# Mutating a nanobody against a Dyadobacter DUF5640 protein

The target is a DUF5640 domain-containing protein from Dyadobacter.

Target sequence: MKQILIILLGFFIISCSGNSQGDSVKNKYVGEWDKVKGKASTLTIYEENDGLFLKYSKGDKYPLKFEKEGNYYSAVTGFGATPLLIENNVLEINGTKYQKR

Starting nanobody, numbered sequentially along the chain: EVQLVESGGGLVQPGGSLRLSCAASGSISDVIAMAWYRQAPGKGRELVAGITSGGSTKYADSVKGRFTISRDNAKNTLYLQMNSLRPEDTAVYYCAFIKITYKRASTKTYWGQGTLVTVSS

The two are predicted to dock like this:
């Protein structure tokens, strides 16, 4: 069935551009975020060199990876990933909540 | 570029302790995490402990409560304190430093050559 192989190759051309879905989600993340409760702290999510980064006020910085299946970003450490989850415009990282400034 | 040299391995009895060191030279700017991995004979390399530049730690379940990862930023040195050692901890231990590569927000891992730990009676 030579026709099936050709069809599969054609469909995969369109699927290879799926990173555009991350661009619309990216806008929800970019900005400055203030910790909602407890000791005040700030983080910044920003775009640099075609990548998205998280930077804490202490200066520690992490690249973000788009998790396509759940339409969210995770902070990458090289030995794991920490989900950055947004619900109702509140960013949650490891149980700590932040509000966009 | 980062060069990593592990030390502190050796032969120790069960229940004993060892402290591994990993000295880094070269550019350590943009290092986001440091970790210890180990590889036992005939097995894959596995994460033992990691520490982020922000100080968060992660441990394999098999070592939690016995091993402690720490760092000395002034000396560019990563440590692994290993207590209550067991025969199953026998492995070559590797130091790893993870750096940002700014192209597409990716990372690169630098590895040491390894230090052998043998836990035997």
């Amino acid at each position: 069935m030579k026709q099936i192989l050709i069809i599969l190759l054609g469909f995969f051309i369109i699927s290879c551009s799926g990173n555009s879905q991350g661009d619309s989600v990216k806008n929800k993340y970019v900005g400055e975020w203030d910790k909602v409760k407890g000791k005040a702290s700030t983080l910044t999510i920003y775009e640099e060199n075609d990548g998205l980064f998280l930077k804490y006020s202490k200066g520690d910085k992490y690249p973000l990876k788009f998790e396509k299946e759940g339409n969210y970003y995770s902070a990458v450490t090289g030995f794991g990933a920490t989900p950055l989850l947004i619900e109702n415009n509140v960013l949650e990282i490891n149980g700590t909540k932040y509000q966009k400034r | 570029e980062v060069q990593l040299v592990e030390s502190g391995g050796g032969l120790v009895q069960p229940g004993g302790s060892l402290r591994l060191s990993c000295a880094a030279s070269g550019s350590i700017s943009d290092v986001i995490a440091m970790a210890w991995y180990r590889q036992a004979p005939g097995k894959g390399r596995e994460l033992v402990a990691g520490i982020t530049s922000g100080g968060s730690t992660k441990y394999a379940d098999s070592v939690k409560g016995r091993f402690t990862i720490s760092r000395d930023n002034a000396k560019n040195t990563l440590y692994l304190q290993m207590n209550s050692l067991r025969p199953e901890d026998t492995a070559v231990y590797y130091c790893a430093f993870i750096k940002i590569t700014y192209k597409r927000a990716s990372t690169k891992t630098y590895w040491g050559q390894g230090t052998l730990v043998t836990v035997s009676s």

All structures and binding effects described here come from computation, and none has been measured.

## Design 1: S53K

The prediction for S53K is weaker binding than the starting nanobody, which remains the running best. In the binder's CDR2 loop, S53 makes a hydrogen bond to target Y62. With lysine there, the complex cannot be modelled reliably, so there are no new contacts to read. A long, charged side chain may be a poor substitute for a short hydroxyl at this spot.

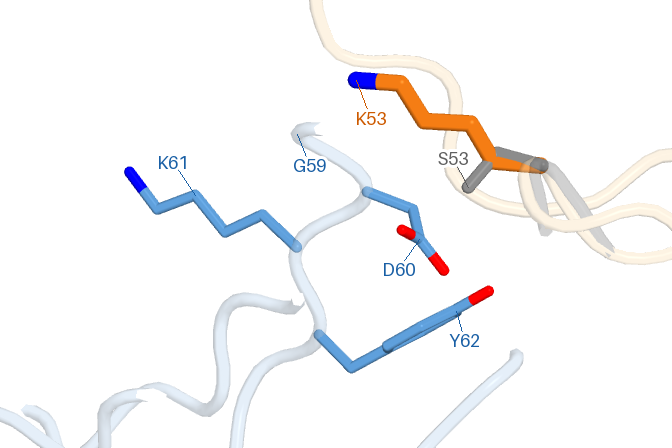
S53K laid onto the earlier pose, with the old side chain in gray, the new one in orange and target G59, D60, K61 and Y62 in blue. Each close-up shows one of several predicted models, with close polar atoms joined by dashes; the text counts only contacts that most of the models share.

## Design 2: G55L and R104P

Introducing G55L and R104P is predicted to raise binding, and both are carried forward. In CDR2, G55 has no consistent contact, whereas leucine lies against target Y56 and Y62. In CDR3, R104 only grazes target N49, D50 and G51, and proline makes no lasting contact.

Nearby, binder S53 gains a hydrogen bond to target D60, and binder I100 reaches target Y62. Binder I32 loses target P63 and T77, and binder T52 loses its hydrogen bond to target Y62. Covering aromatic rings with leucine is a plausible source of the gain, but neither mutation is tested alone.

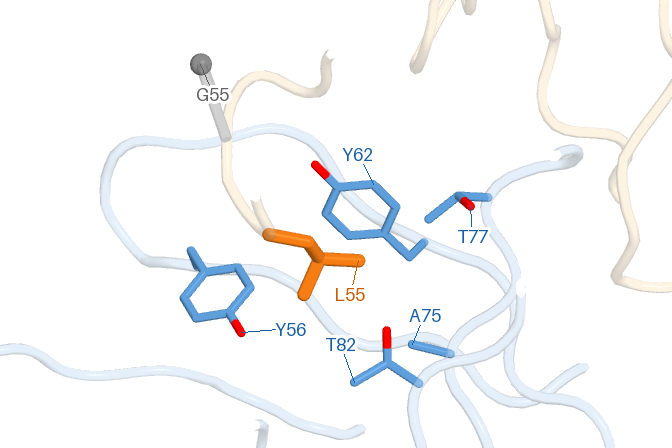
G55L, with the old binder laid onto the new pose, beside target Y56, Y62, A75, T77 and T82.

## Design 3: G54L

In silico, the G54L variant's affinity declines relative to the running best. Binder G54, in CDR2, has a backbone hydrogen bond to target Y62. Leucine keeps it and adds side-chain contact with target Y56 and Y62. Binder I32 regains target T77 and binder S53 bonds to target Y62, while binder I100 loses that tyrosine. These contacts do not clearly explain the decline: a better-filled site need not make a better design.

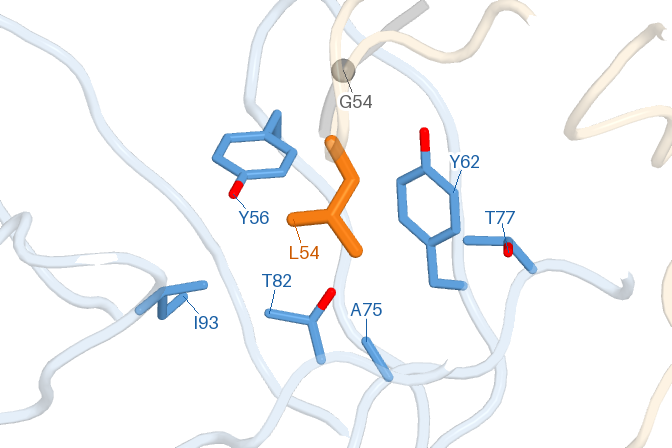
G54L among target Y56, Y62, A75, T77, T82 and I93.

## Design 4: T107V

All told, the T107V variant is expected to bind about as well as the running best, and it is not adopted. Binder T107, in CDR3, rests against target P63, V76 and G78, and valine keeps P63 and V76. Valine has nearly the shape of threonine, with a methyl in place of the hydroxyl, so the hydroxyl appears dispensable here.

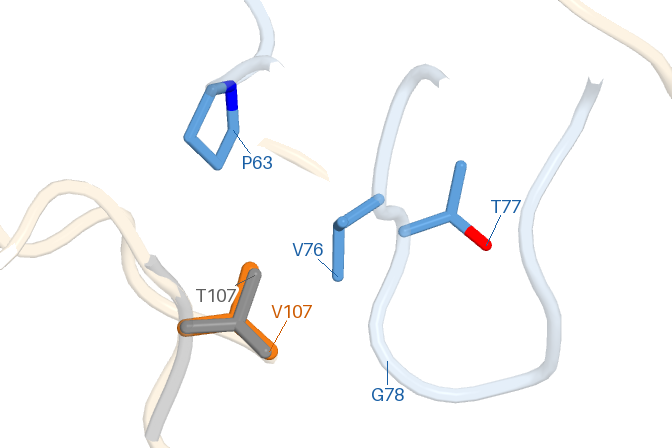
T107V next to target P63, V76, T77 and G78.

## Design 5: I32A and S106W

For the variant with I32A and S106W, predicted affinity falls far below the running best. Before the change, I32 in CDR1 contacts target Y62, and S106 in CDR3 just brushes target P63. Afterwards, the binder's placement is uncertain. Alanine removes nonpolar surface and tryptophan adds considerable bulk, so either mutation, or both, could be responsible.

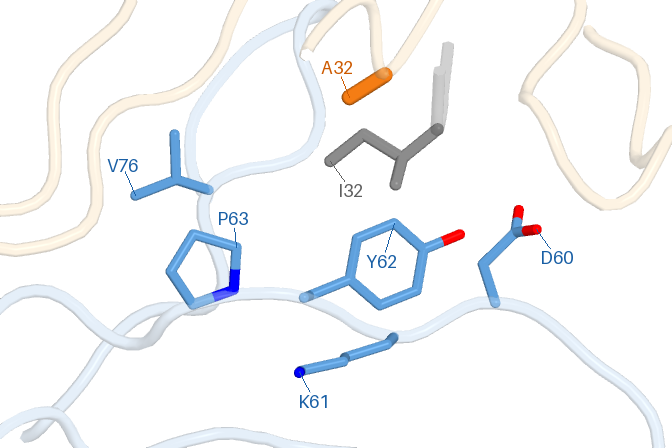
I32A near target D60, K61, Y62, P63 and V76.

## Design 6: T107D

The computed verdict on T107D is much weaker binding than the running best. The binder's threonine meets target P63, V76 and G78, but the aspartate variant yields no trustworthy model of the complex. That patch is largely nonpolar. Since valine is tolerated, a likely problem is the cost of taking a carboxylate out of water without giving it a charged partner.

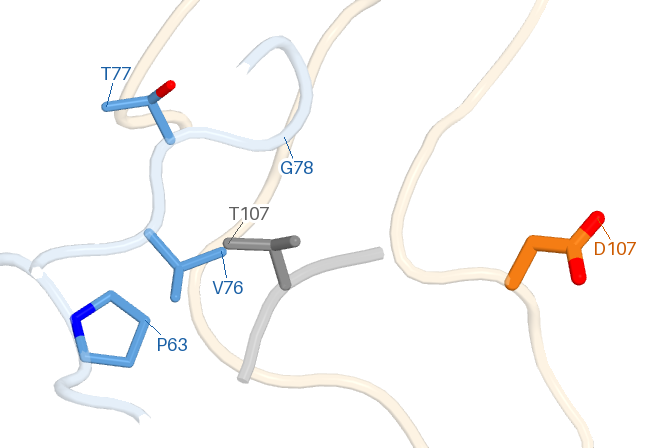
T107D laid onto the earlier pose, with target P63, V76, T77 and G78.

## Design 7: I51D and L55F

Introducing I51D and L55F, both in CDR2, is predicted to lower binding, so neither is kept. Binder position 51 only skims target F79, before and after. At position 55, phenylalanine retains target Y62, gives up Y56 and reaches A75, T77 and T82. Binder S53 gains a hydrogen bond to target Y62 and binder I98 meets target F79, while binder I100 loses target Y62.

The larger ring may fit less well, or the aspartate may disturb a position that usually faces the nanobody's core. This design cannot separate the two.

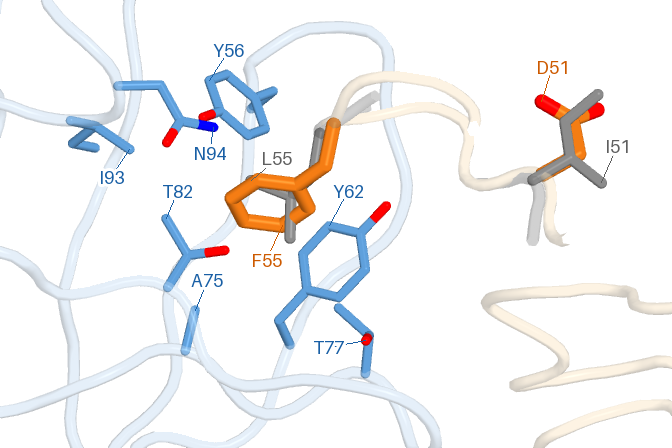
L55F and I51D, shown with target Y56, Y62, A75, T77, T82, I93 and N94.

## Design 8: G50M

In silico, the G50M variant's affinity drops steeply from the running best. Binder G50, at the start of CDR2, lies at the very edge of contact with target F79, and the methionine variant has no dependable bound arrangement. Glycine may matter for the room it leaves, because binder A33, L47, T52 and K58 already gather around that ring.

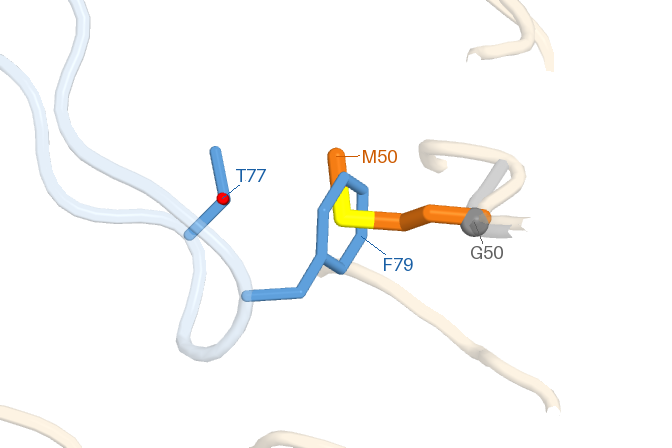
G50M laid onto the earlier pose, near target T77 and F79.

## Design 9: A35W

Overall, the A35W variant is expected to bind far more weakly than the running best. Binder A35, in CDR1, has only glancing contact with target F79. With tryptophan, the prediction does not settle on a binding geometry. As with G50M, a reasonable inference is that a large side chain takes space the target's phenylalanine needs.

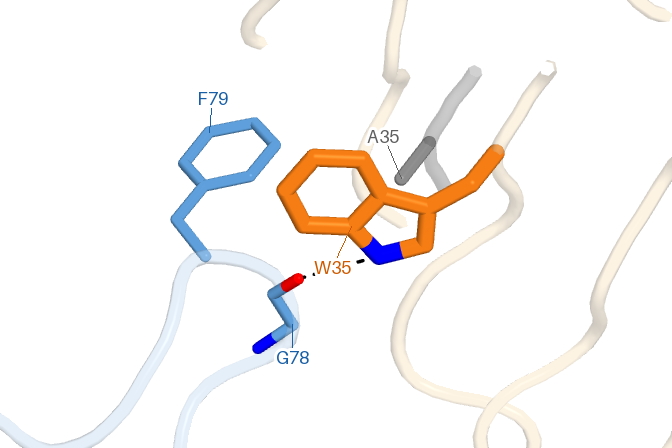
A35W beside target G78 and F79.

## Design 10: I98L

For the I98L variant, computed affinity falls sharply relative to the running best. Binder I98, in CDR3, sits against target G78, while the leucine variant cannot be placed with confidence. The two side chains have the same size and differ in where they branch. Glycine lets a partner come right up to the backbone, so exact shape may count here, though no new contacts are available to confirm it.

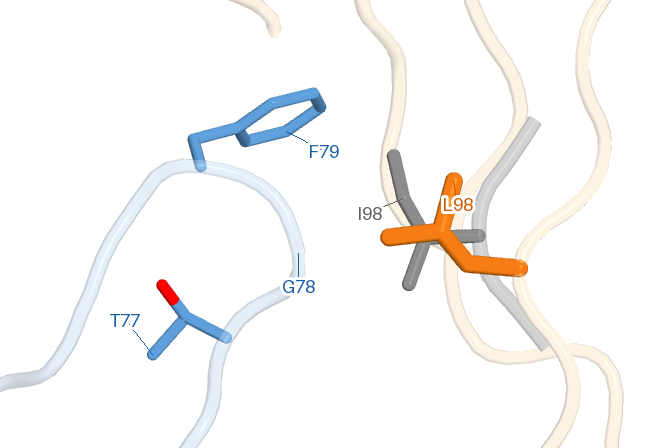
I98L alongside target T77, G78 and F79.

## Design 11: A35I

The prediction for A35I is weakened binding, and the running best keeps its alanine. Isoleucine turns the marginal contact with target F79 into a full one. However, binder A33 and L47 both lose that ring, and binder I100 loses target Y62. The added bulk seems to push F79 away from its other partners, which fits the larger penalty for tryptophan.

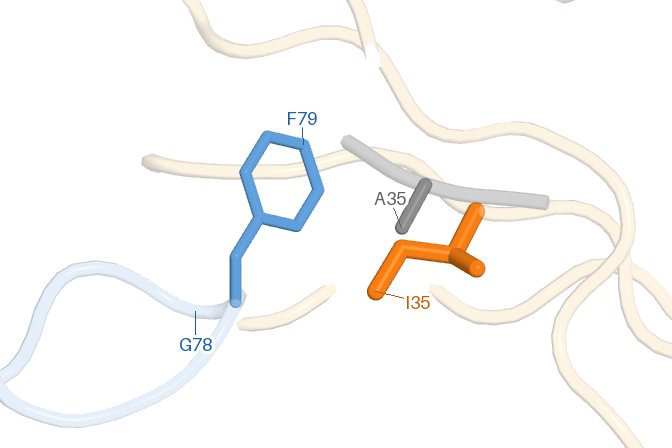
A35I with target G78 and F79.

## Design 12: Y102E

Introducing Y102E is predicted to raise binding greatly, and it joins G55L and R104P in the running best. Binder Y102, in CDR3, lies against target F53 and K61. Glutamate preserves both contacts and forms a salt bridge with the lysine. Elsewhere, binder L55 gains target T82, and binder I98 gains target F79.

Pairing opposite charges without giving up the existing packing probably accounts for much of the gain. The glutamate also comes close to the negative charge of target E48, but any repulsion appears to be outweighed.

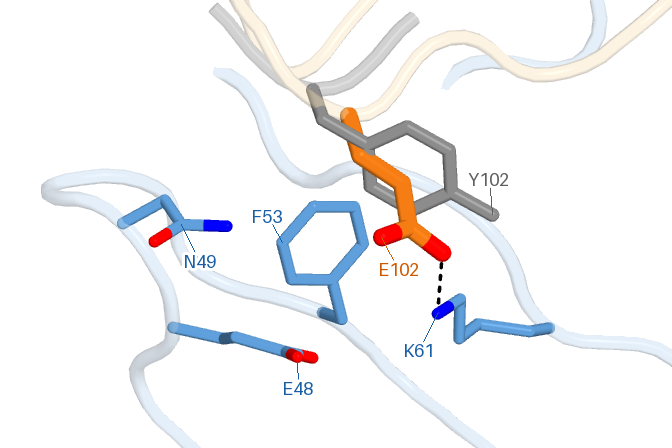
Y102E among target E48, N49, F53 and K61.

## Design 13: T107I

In silico, the T107I variant's affinity declines greatly relative to the new running best. Binder T107 now contacts target P63 and G78. Isoleucine adds target V76, and binder Y37 gains a hydrogen bond to the backbone of target G78. Against that, binder A33, L55 and I98 lose target T77, T82 and F79, respectively.

Isoleucine's extra bulk may shift the whole binder. That would fit the tolerance of the smaller valine, although valine was tried before Y102E.

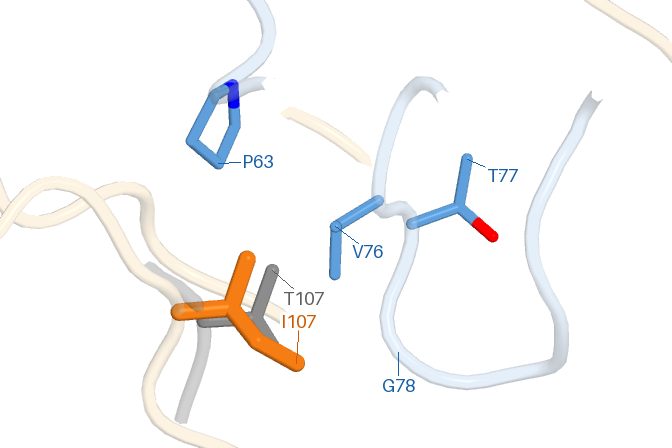
T107I near target P63, V76, T77 and G78.

## Design 14: S56V

All told, the S56V variant is modelled as binding much like the running best, which stays as it is. Binder S56, in CDR2, is only loosely in touch with target T77, F79, T82 and N94. Valine makes firmer contact with F79, but binder K58 loses its own contact with that ring. The exchange may simply cancel out.

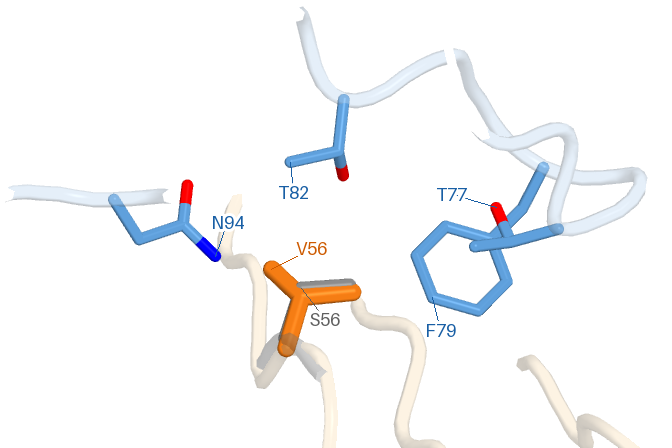
S56V beside target T77, F79, T82 and N94.

## Design 15: I32L

For the I32L variant, predicted affinity falls a long way below the running best. Binder I32 contacts target D60 and Y62 at this stage, and leucine keeps Y62 while trading D60 for T77. The effects spread: binder A35 and I98 lose target F79, and binder L55 loses target T82. As at position 98, isoleucine's branching close to the backbone may help seat the binder in a way leucine cannot.

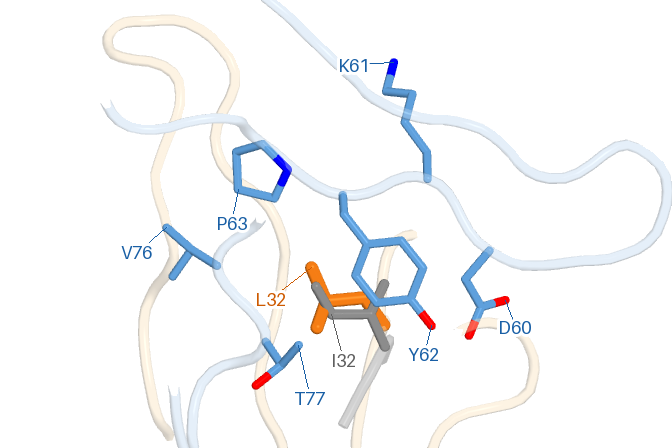
I32L with target D60, K61, Y62, P63, V76 and T77.

## Design 16: L55Y

The computed result for L55Y is greatly weakened binding, so leucine stays. Binder L55 nestles against target Y56, Y62 and T82 and has a backbone hydrogen bond to target N94. Tyrosine holds no stable contact with the target. Binder A33 and T52 also lose target T77, and binder I98 loses target F79. The long, rigid, polar-tipped side chain probably cannot fit where leucine does.

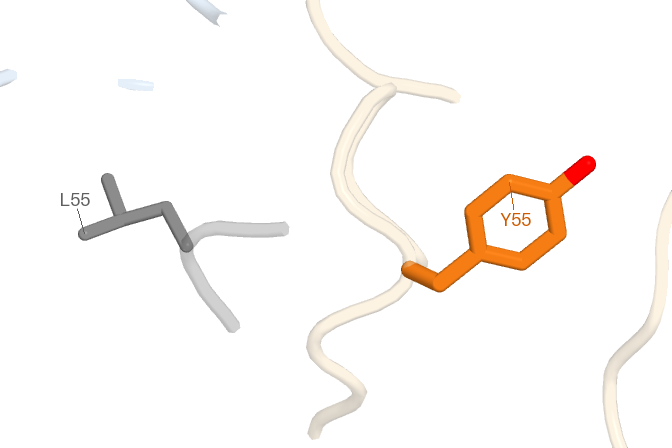
L55Y, with the old binder laid onto the new pose and no target residues drawn.

## Design 17: G54D

Introducing G54D is expected to raise binding, and this variant becomes the running best. Binder G54 by now only brushes target Y62. Aspartate contacts target Y56, G59 and Y62, makes both side-chain and backbone hydrogen bonds to Y62, and bonds to the backbone of target D60.

These bonds seem to outweigh both the nearby negative charge of D60 and the loss of the backbone bond between binder L55 and target N94. Leucine at position 54 reached the same tyrosines in an earlier background and fared worse, which suggests that polar bonding is what helps.

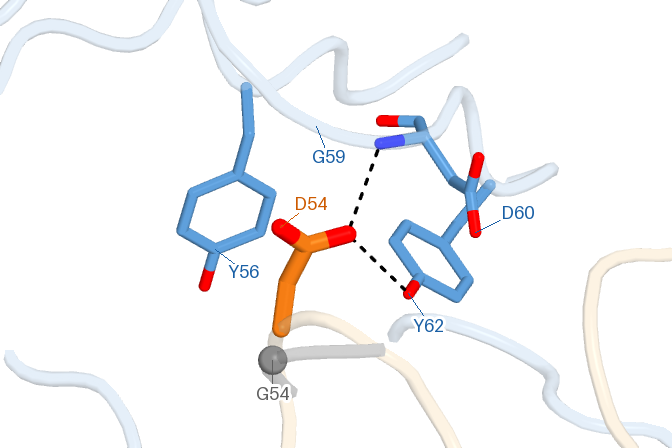
G54D among target Y56, G59, D60 and Y62.

## Design 18: S56G

In silico, the S56G variant's affinity is on par with the running best, and serine is retained. Binder S56 is marginally in contact with target F79 and N94. Glycine has no persistent contact, while binder L55 recovers its backbone hydrogen bond to target N94. Together with S56V, this suggests that the side chain at binder position 56 contributes little.

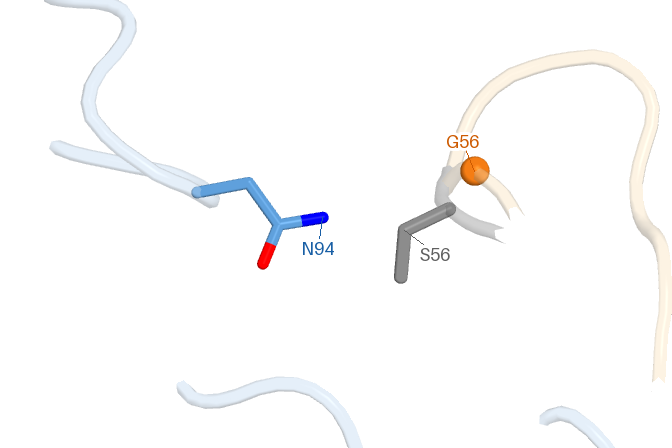
S56G next to target N94.

## Design 19: G50R

Overall, the G50R variant is predicted to bind far more weakly than the running best, and it is set aside. Binder G50 still lies just within reach of target F79, and the arginine variant gives no reliable complex. Neutral methionine and charged arginine both fare badly here, so size is the likelier shared cause.

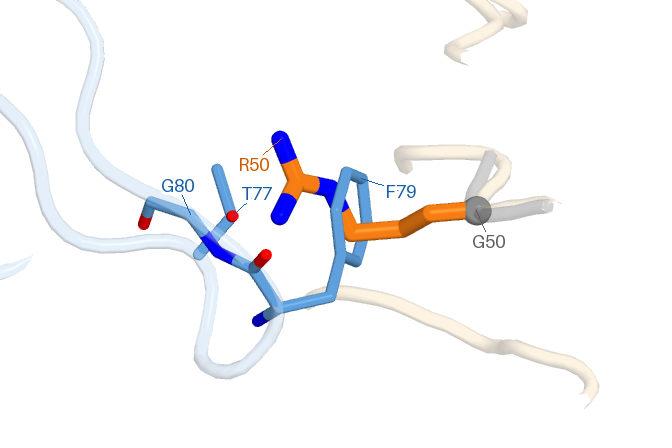
G50R laid onto the earlier pose, with target T77, F79 and G80.

## What this target wants from a binder

The overall best is design 17, which carries G54D, G55L, Y102E and R104P. Its predicted binding is far better than the starting nanobody's, and its interface is modelled with confidence.

Final sequence: EVQLVESGGGLVQPGGSLRLSCAASGSISDVIAMAWYRQAPGKGRELVAGITSDLSTKYADSVKGRFTISRDNAKNTLYLQMNSLRPEDTAVYYCAFIKITEKPASTKTYWGQGTLVTVSS

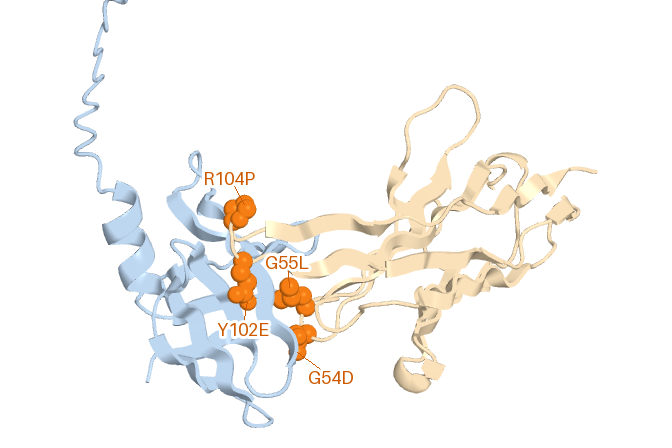
The whole final complex, with the target in pale blue, the binder in pale orange and the side chains of G54D, G55L, Y102E and R104P as orange spheres.

Around target T77, G78 and F79, the predictions favor a mostly nonpolar cradle with room for the phenylalanine. Binder A33, A35, L47, T52, K58 and I98 provide it. Glycine at 50 and alanine at 35 do better than every larger replacement tried, and isoleucine at 98 does much better than leucine.

Around target Y56, D60 and Y62, they favor aliphatic packing beside short hydrogen-bonding side chains. Binder I32 and L55 supply the packing, and binder S53 and D54 the bonds. The replacements to avoid are leucine at 32 or 54, lysine at 53 and tyrosine at 55. Phenylalanine at 55 is doubtful, having been tried only in a pair.

Along target F53, K61 and P63, they favor a glutamate at binder position 102 to pair with the lysine, with binder I100 and A105 providing nonpolar contact nearby. Binder position 107 suits a compact, uncharged residue such as threonine or valine, while aspartate and isoleucine are strongly disfavored.

Binder position 56 tolerates both changes tried, and the separate value of binder P104 is unknown. Across the interface, the predictions tend to favor mutations that add a well-matched interaction while preserving the packing around target Y62 and F79.